Side-chain edits in a nanobody against Immunity protein 35

The target is Immunity protein 35 from Thermomonosporaceae, possibly a single domain of it.

Target sequence: MPDRRSGRHTGRAWDAPRETDTRRAQVWALAQVLKAHGYGVEVAESEPLLVVAVSSGSPVQVRCDYRQDCGGEPWFFLTGGGPLAAADGDHLQDAVVAVKGALARRG

Starting nanobody, numbered sequentially along the chain: QLQLVESGGGLVQAGGSLRLSCTASGSSYLMGWFRQGPGKEREFVAYITVSAGNTYYADSVKGRFTISRDNAKNTLYLQMNSLKSEDTAVYYCAALPPNPYNSEFVWGKGTRVTVSS

Structure prediction before any mutation:
């Protein structure tokens, strides 16, 4: 089951930390795009997890995990909820839209 | 495992100042303060991101309250200046541990602040 060998991520931004965990690499990539949209984002030190802090007081947490019903591919999820978007470079804007929607529903 | 203990509440006259403290026994990546006034719902006051130190404030406290953190002591502060009677509340420390599967804040027991005229 855990034997899927995804390709390595070779095109990550030059200022991202080096990550051997695909899930953390995807969270880091999403965090950079969210910061570019003006959000305050904290990435957890060792978990594939970020939090978006907002002045409304209702933060959103996003994790990355492998989605077994999608061939074990990495996806972003709300920590307390369901899938948001596929976690790959071509779908980061979909993930941003989903995070914005989650923030709007909370606040 | 994460536990939060607040201190620093008390009675203060309007226009005065207080500093609240919250010591954490464990790791988190977002910390903040909420408050609940008499007969009111608990409301957000301020957040700080633990590593980056970015701060966020409710509109009702901007310019009067300052959130800060001492990383070495794992202690969160709220400096409250220009206090008003509307600031009377139980103030709760809140923290978000970095758990990918649990989105719940951990809460302290609260510290009471009373602002008299």
């Amino acid at each position: 089951m855990p034997d899927r060998r995804s390709g390595r991520h070779t095109g990550r931004a030059w200022d991202a930390p080096r990550e051997t965990d695909t899930r953390r690499a995807q969270v880091w990539a999403l965090a950079q795009v969210l910061k570019a949209h003006g959000y305050g984002v904290e990435v957890a030190e060792s978990e594939p997890l970020l939090v978006v802090a907002v002045s409304s007081g209702s933060p959103v947490q996003v994790r990355c995990d492998y989605r077994q019903d999608c061939g074990g591919e990495p996806w972003f999820f709300l920590t307390g909820g369901g899938p948001l978007a596929a976690a790959d470079g071509d779908h980061l804007q979909d993930a941003v839209v989903a995070v914005k929607g989650a923030l709007a529903r909370r606040g | 495992q994460l536990q939060l203990v607040e201190s620093g509440g008390g009675l203060v006259q309007a226009g005065g100042s207080l500093r609240l403290s919250c010591t954490a026994s464990g790791s988190s990546y977002l910390m903040g303060w909420f408050r609940q006034g008499p007969g009111k719902e608990r409301e957000f006051v301020a957040y700080i991101t633990v590593s980056a130190g970015n701060t966020y404030y409710a509109d009702s406290v901007k310019g009067r309250f300052t959130i800060s953190r001492d990383n070495a002591k794992n202690t969160l502060y709220l400096q409250m200046n220009s206090l008003k009677s509307e600031d009377t509340a139980v103030y709760y420390c809140a923290a978000l541990p970095p758990n990918p599967y649990n989105s719940e804040f951990v809460w302290g027991k609260g510290t009471r602040v009373t602002v008299s005229s």

All structures and outcomes described here are computed predictions, and none has been measured.

The first variant makes the edit Ser103Pro in the binder's third antigen-binding loop, CDR3, and the predicted outcome is a large decline in binding. Ser103 only grazes target Gln61, Thr79 and Gly80. With proline, the binder cannot be placed reliably on the target, a loss that such light contacts do not explain. The starting design remains the incumbent, the best design so far.

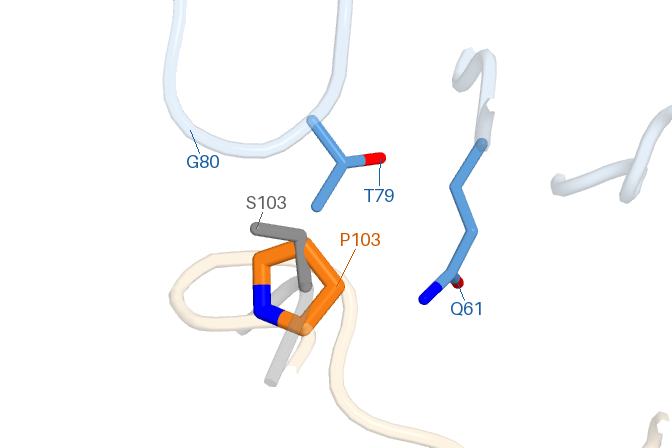
Binder Ser103Pro beside target Gln61, Thr79 and Gly80, with the old side chain in gray, the new one in orange and target residues in blue. Throughout, dashed lines are the polar contacts of just the one model drawn; a bond that most other predictions lack is treated as absent in the text.

The Tyr29Arg variant, in CDR1, is predicted to bind far less tightly than the incumbent. Binder Tyr29 lies across target Glu42, Val43, Ala44, Leu49, Leu50 and Val51 and forms a hydrogen bond to Gln61. Arginine yields no dependable complex. Although Glu42 offers an opposite charge, the patch is mostly nonpolar, and burying a guanidinium group there is probably costly.

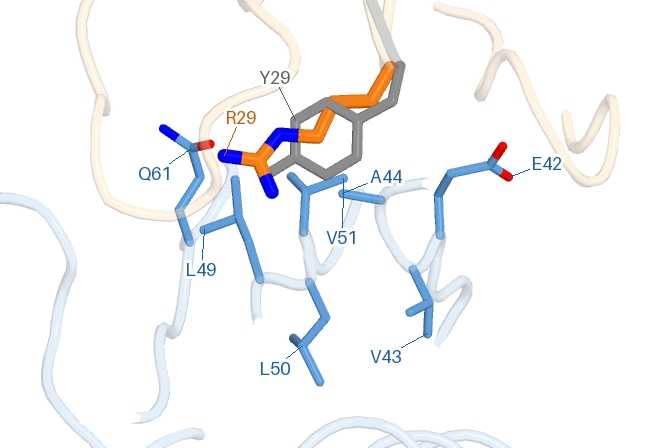
Binder Tyr29Arg, overlaid on the incumbent's pose, with target Glu42, Ala44, Leu49, Val51 and Gln61.

Leu30Ile, at the next binder position, greatly destabilizes the modelled complex. Leu30 rests against target Val51 and Pro59, whereas the isoleucine variant has no well-defined binding mode. The two side chains are equal in size and similarly hydrophobic, which points to shape: isoleucine branches next to the backbone and may crowd its surroundings.

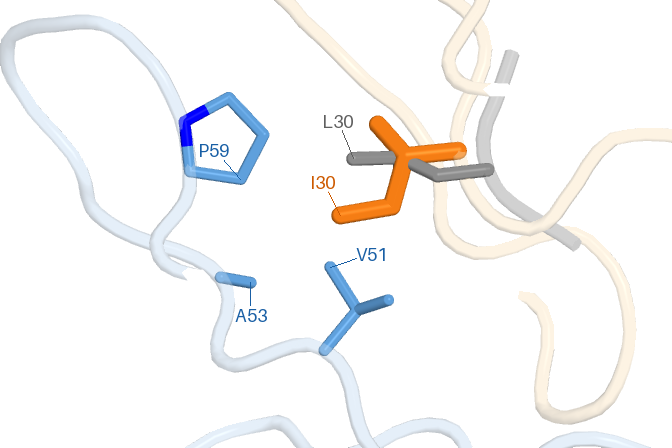
Binder Leu30Ile with target Val51, Ala53 and Pro59.

If Tyr47Leu is introduced at the edge of CDR2, the computed verdict is severe impairment. Binder Tyr47 lies against target Gly57 and Pro59 and forms a hydrogen bond to the Gly57 backbone. The leucine variant's position on the target is uncertain. Leucine lacks both the flat ring and the hydroxyl, and either could matter against a loop that offers exposed backbone and a proline ring.

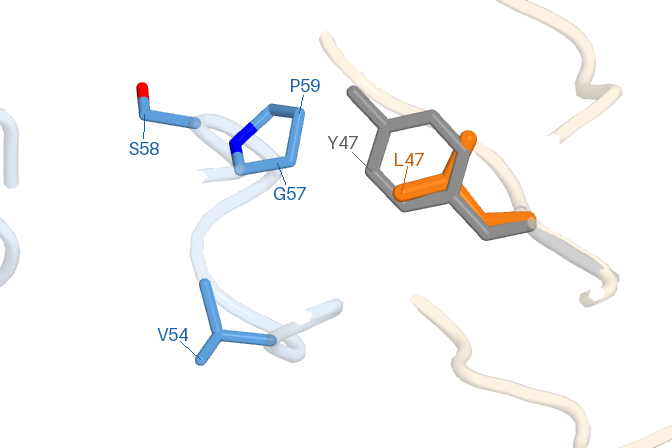
Binder Tyr47Leu, overlaid on the incumbent's pose, with target Val54, Gly57, Ser58 and Pro59.

For the binder carrying Tyr101Asn in CDR3, predicted association is strongly disfavored relative to the incumbent. Tyr101 leans on target Arg63 and forms a hydrogen bond to Asp65, both strand residues. No credible arrangement emerges with asparagine. It can form hydrogen bonds, but is probably too short to reach Asp65 or cover the arginine as a ring does.

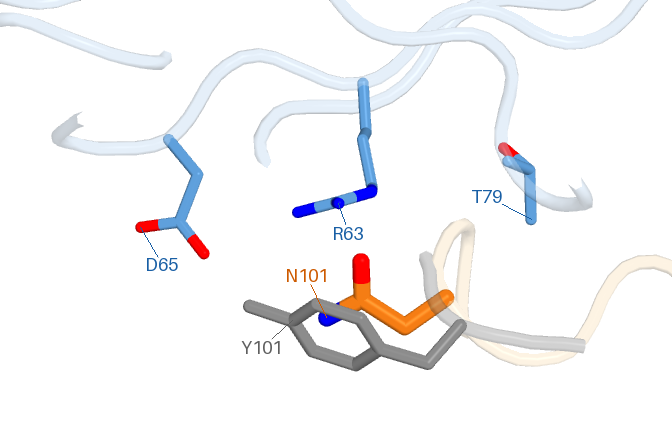
Binder Tyr101Asn, overlaid on the incumbent's pose, with target Arg63, Asp65 and Thr79.

The Leu30Val variant is expected to show much weaker binding than the incumbent. Where binder Leu30 meets target Val51 and Pro59, valine leaves the complex too uncertain to describe. Valine is shorter than leucine and shares isoleucine's branch at the beta carbon. Together, the two results suggest that hydrophobicity is insufficient here without leucine's shape and reach.

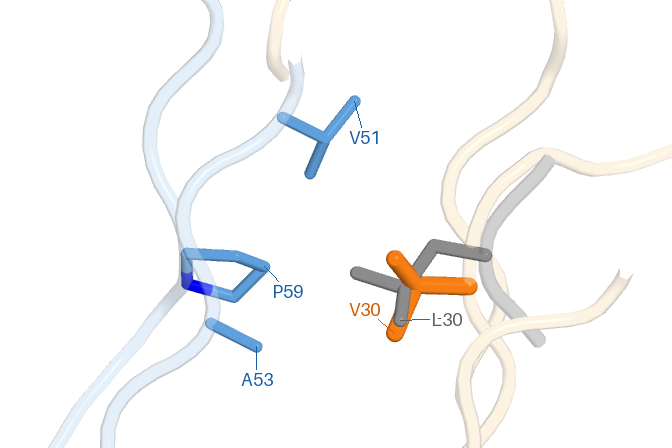
Binder Leu30Val with target Val51, Ala53 and Pro59.

The edit Tyr29Leu is made to the binder, and the predicted outcome is an improvement. Leucine keeps contact with target Glu42, Ala44, Leu49 and Val51 while giving up Val43, Leu50 and the hydrogen bond to Gln61. Elsewhere, binder Tyr56 gains a hydrogen bond to the backbone of target Gly40 and a contact with Ser55. A compact nonpolar side chain may fit this patch more comfortably and let the rest of the binder settle. This variant becomes the incumbent.

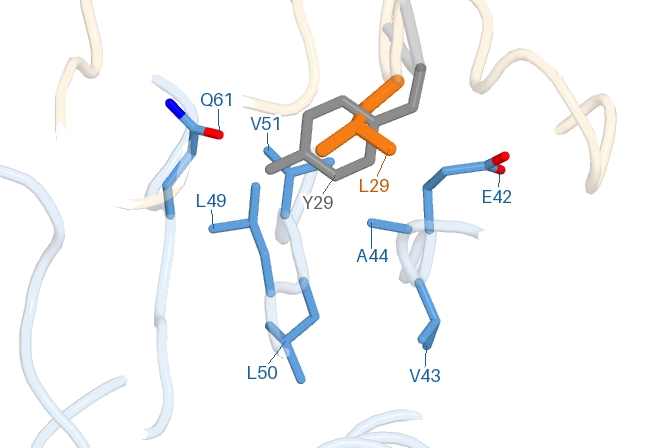
Binder Tyr29Leu with target Glu42, Val43, Ala44, Leu49, Leu50, Val51 and Gln61.

The Tyr101Phe variant is predicted to bind about as tightly as the incumbent. The ring still lies against target Arg63, but the hydrogen bond to Asp65 goes with the hydroxyl. Binder Phe44 now meets target Ser56, while target Gln61 gains a contact with binder Ser103 and a hydrogen bond with the backbone of binder Asn99. The ring seems to matter more than its hydroxyl, though the new contacts may offset a loss. Tyrosine is retained.

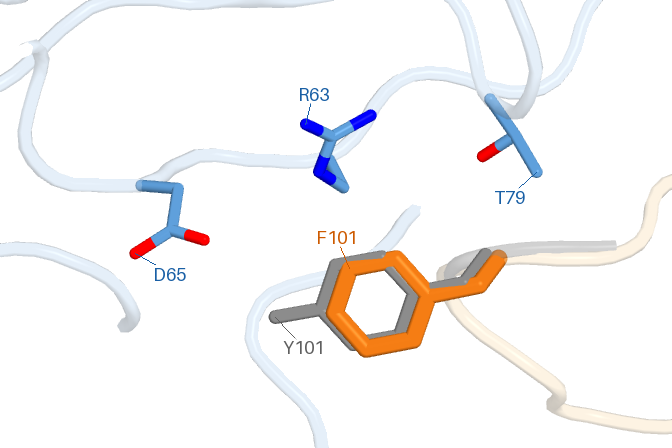
Binder Tyr101Phe with target Arg63, Asp65 and Thr79.

Ala52Arg, in CDR2, sharply destabilizes the computed complex. Binder Ala52 forms a hydrogen bond through its backbone to target Glu42. Arginine loses that bond and lies against target Lys35, bringing like charges together. Repulsion and the lost bond plausibly both contribute, and alanine stays.

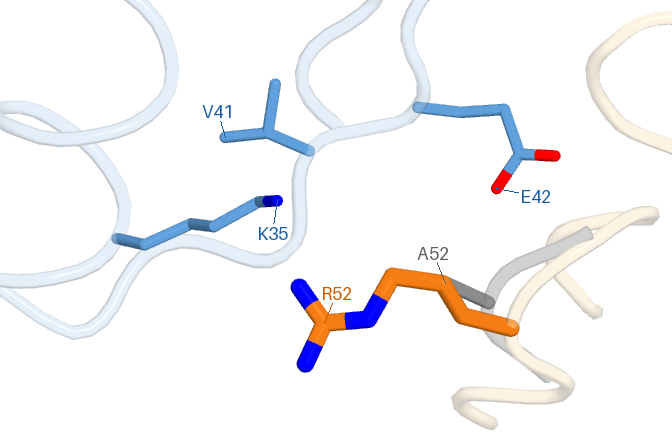
Binder Ala52Arg with target Lys35, Val41 and Glu42.

If Pro98Tyr is introduced in CDR3, predicted binding is impaired. Binder Pro98 just brushes target Ala44, Glu47 and Leu49. Tyrosine makes fuller contact with Ala44, and target Gln61 picks up a contact with binder Ser103 and a hydrogen bond with the backbone of binder Asn99. These gains do not explain the decline; perhaps proline's restricted backbone helps shape the loop. The edit is dropped.

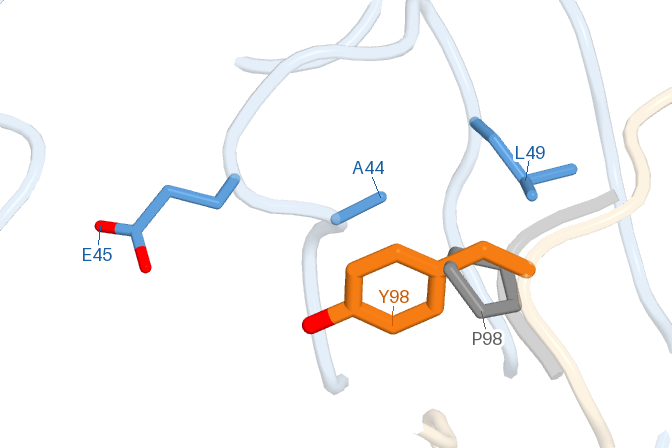
Binder Pro98Tyr with target Ala44, Glu45 and Leu49.

For the binder carrying Ser103Pro, now alongside Leu29, predicted association is favored over the incumbent. In this background Ser103 rests on target Thr79. Proline covers both Thr79 and Gly80, and its backbone accepts a hydrogen bond from target Gln61, although binder Tyr56 loses its bond to target Gly40. Proline may hold CDR3 in a shape that suits this surface. The same edit does very badly alongside Tyr29, so its value depends on position 29, possibly through how the binder is seated. The new incumbent carries Tyr29Leu and Ser103Pro.

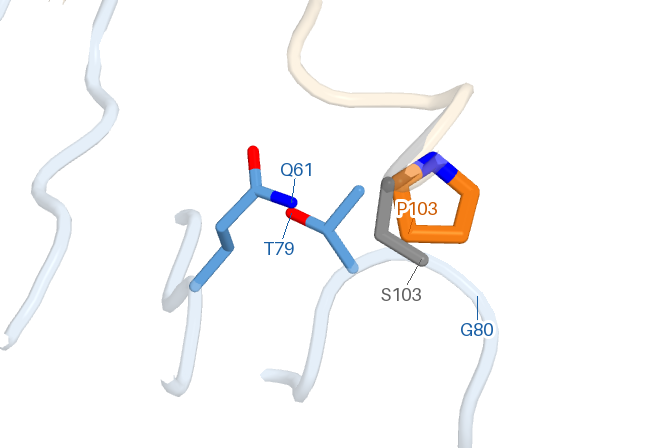
Binder Ser103Pro with target Gln61, Thr79 and Gly80.

The Pro100Lys variant is expected to bind far more weakly than the incumbent. Binder Pro100, in CDR3, nestles against target Glu47 and Arg63, with a hydrogen bond from its backbone to Thr79. Lysine gives no trustworthy placement. It removes a backbone constraint and brings a positive charge to a site beside an arginine, and either could outweigh any attraction to Glu47.

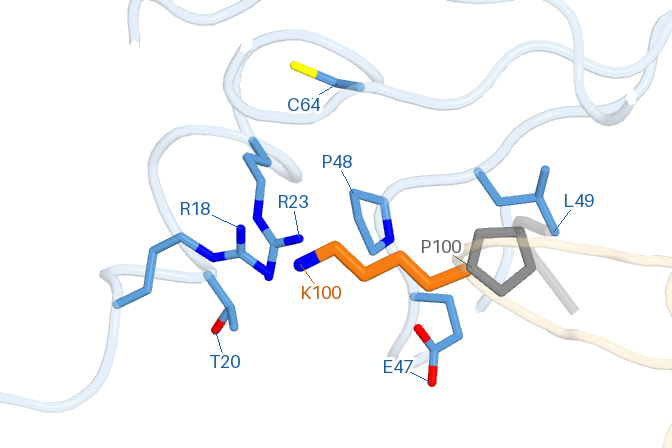
Binder Pro100Lys, overlaid on the incumbent's pose, with target Arg18, Thr20, Arg23, Glu47 and Leu49.

The edit Val50His is made in the binder's CDR2, and predicted binding is essentially unchanged. Valine and histidine alike only skim target Glu42. The position appears peripheral enough to accept a larger, more polar side chain without benefit or penalty. The incumbent keeps valine.

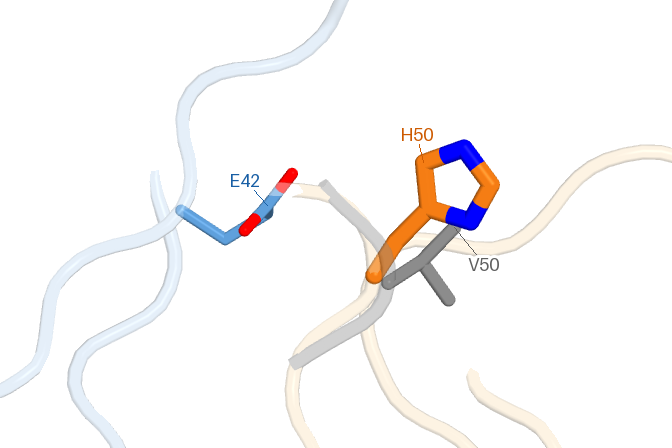
Binder Val50His with target Glu42.

The Ser51Arg variant is modelled as binding roughly as tightly as the incumbent. Binder Ser51 forms hydrogen bonds to target Glu42 through both backbone and side chain. Arginine keeps the backbone bond and trades the other for a bond to the backbone of target Val43 and a contact with Glu45. The exchange appears even, and serine stays. Arginine is probably tolerated here because it reaches an acidic neighbor, whereas at position 52 it meets a lysine.

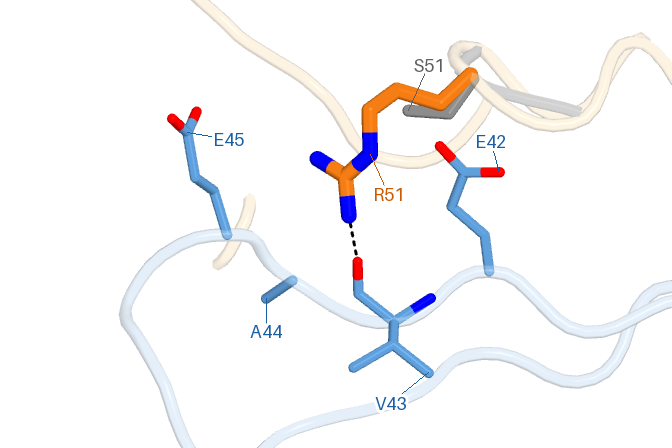
Binder Ser51Arg with target Glu42, Val43, Ala44 and Glu45.

Leu29Gly is predicted to destabilize the complex severely. Binder Leu29 covers target Glu42, Ala44, Leu49 and Val51, and without its side chain no convincing complex is found. Glycine presumably leaves the patch uncovered and loosens CDR1. The earlier gain from tyrosine to leucine therefore seems to reflect a better fit, with nonpolar bulk still required.

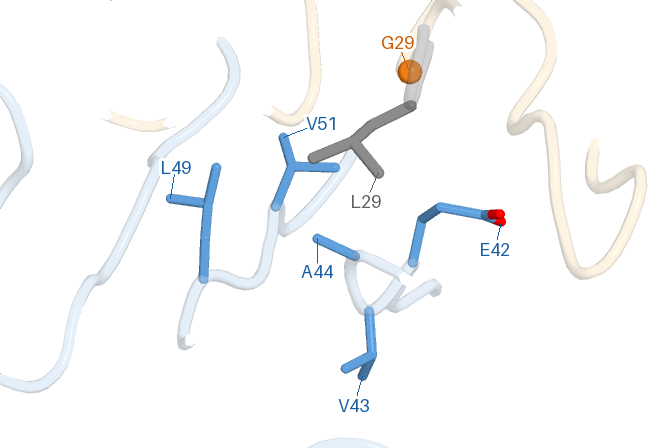
Binder Leu29Gly, overlaid on the incumbent's pose, with target Glu42, Val43, Ala44, Leu49 and Val51.

If Tyr101Leu is introduced, the computed verdict is impairment. Leucine gives up tyrosine's contact with target Arg63 and its hydrogen bond to Asp65, and scarcely reaches Thr79. Neighboring binder Pro100 also loses its backbone bond to Thr79. With phenylalanine tolerated, leucine worse and asparagine much worse, the likely requirement is a flat aromatic face against the arginine. Tyrosine stays.

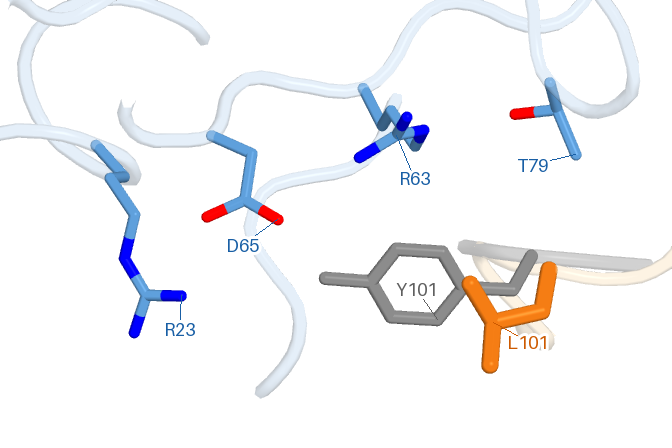
Binder Tyr101Leu with target Arg23, Arg63, Asp65 and Thr79.

For the binder carrying Thr49Leu in CDR2, modelled association is favored over the incumbent. Threonine contacts only target Glu42, while leucine extends across Gly40, Val41, Glu42 and Ala53. The longer hydrophobic side chain probably buries more of this strand and the adjoining loop surface. The edit is kept.

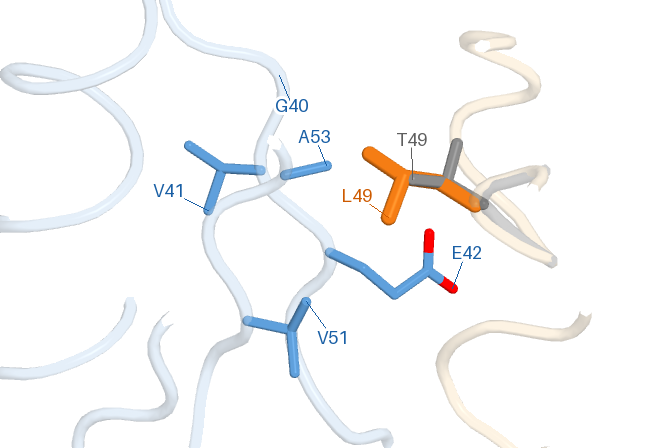
Binder Thr49Leu with target Gly40, Val41, Glu42, Val51 and Ala53.

The best design overall carries Tyr29Leu, Thr49Leu and Ser103Pro. Its predicted binding is far better than that of the starting design, and its interface is modelled with confidence.

Final sequence: QLQLVESGGGLVQAGGSLRLSCTASGSSLLMGWFRQGPGKEREFVAYILVSAGNTYYADSVKGRFTISRDNAKNTLYLQMNSLKSEDTAVYYCAALPPNPYNPEFVWGKGTRVTVSS

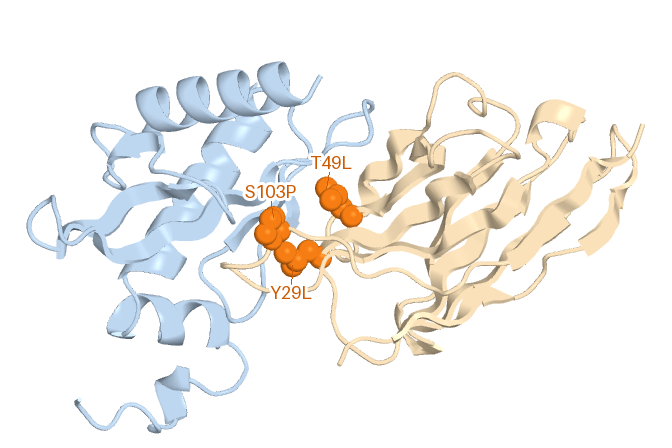
The whole final complex, with the target in pale blue, the binder in pale orange and the side chains that differ from the start as orange spheres.

Against this target, the predictions favor nonpolar side chains of particular shapes. Leucine is the best residue tried at binder position 29, over target Ala44, Leu49 and Val51; at position 30, beside target Pro59; and at position 49, along target Gly40 to Glu42 and Ala53. Aromatic rings are preferred at binder position 47, where tyrosine meets the target loop from Ala53 to Pro59 and, in the final design, bonds to the Val54 backbone, and at position 101, where tyrosine or phenylalanine lies against target Arg63. Binder Phe44, Tyr56, Leu96 and Phe105 also line the interface, but no variant tests them.

The predictions also favor prolines at binder positions 98 and 100, and at 103 once Leu29 is present, along with a CDR2 whose backbone at positions 51 and 52 bonds to target Glu42. Binder positions 50 and 51 allow some latitude in side chain. The choices to avoid in the binder are arginine or glycine at 29, beta-branched residues at 30, loss of the ring at 47 or 101, and long, positively charged side chains at 52 or 100, near target Lys35 and Arg63 respectively.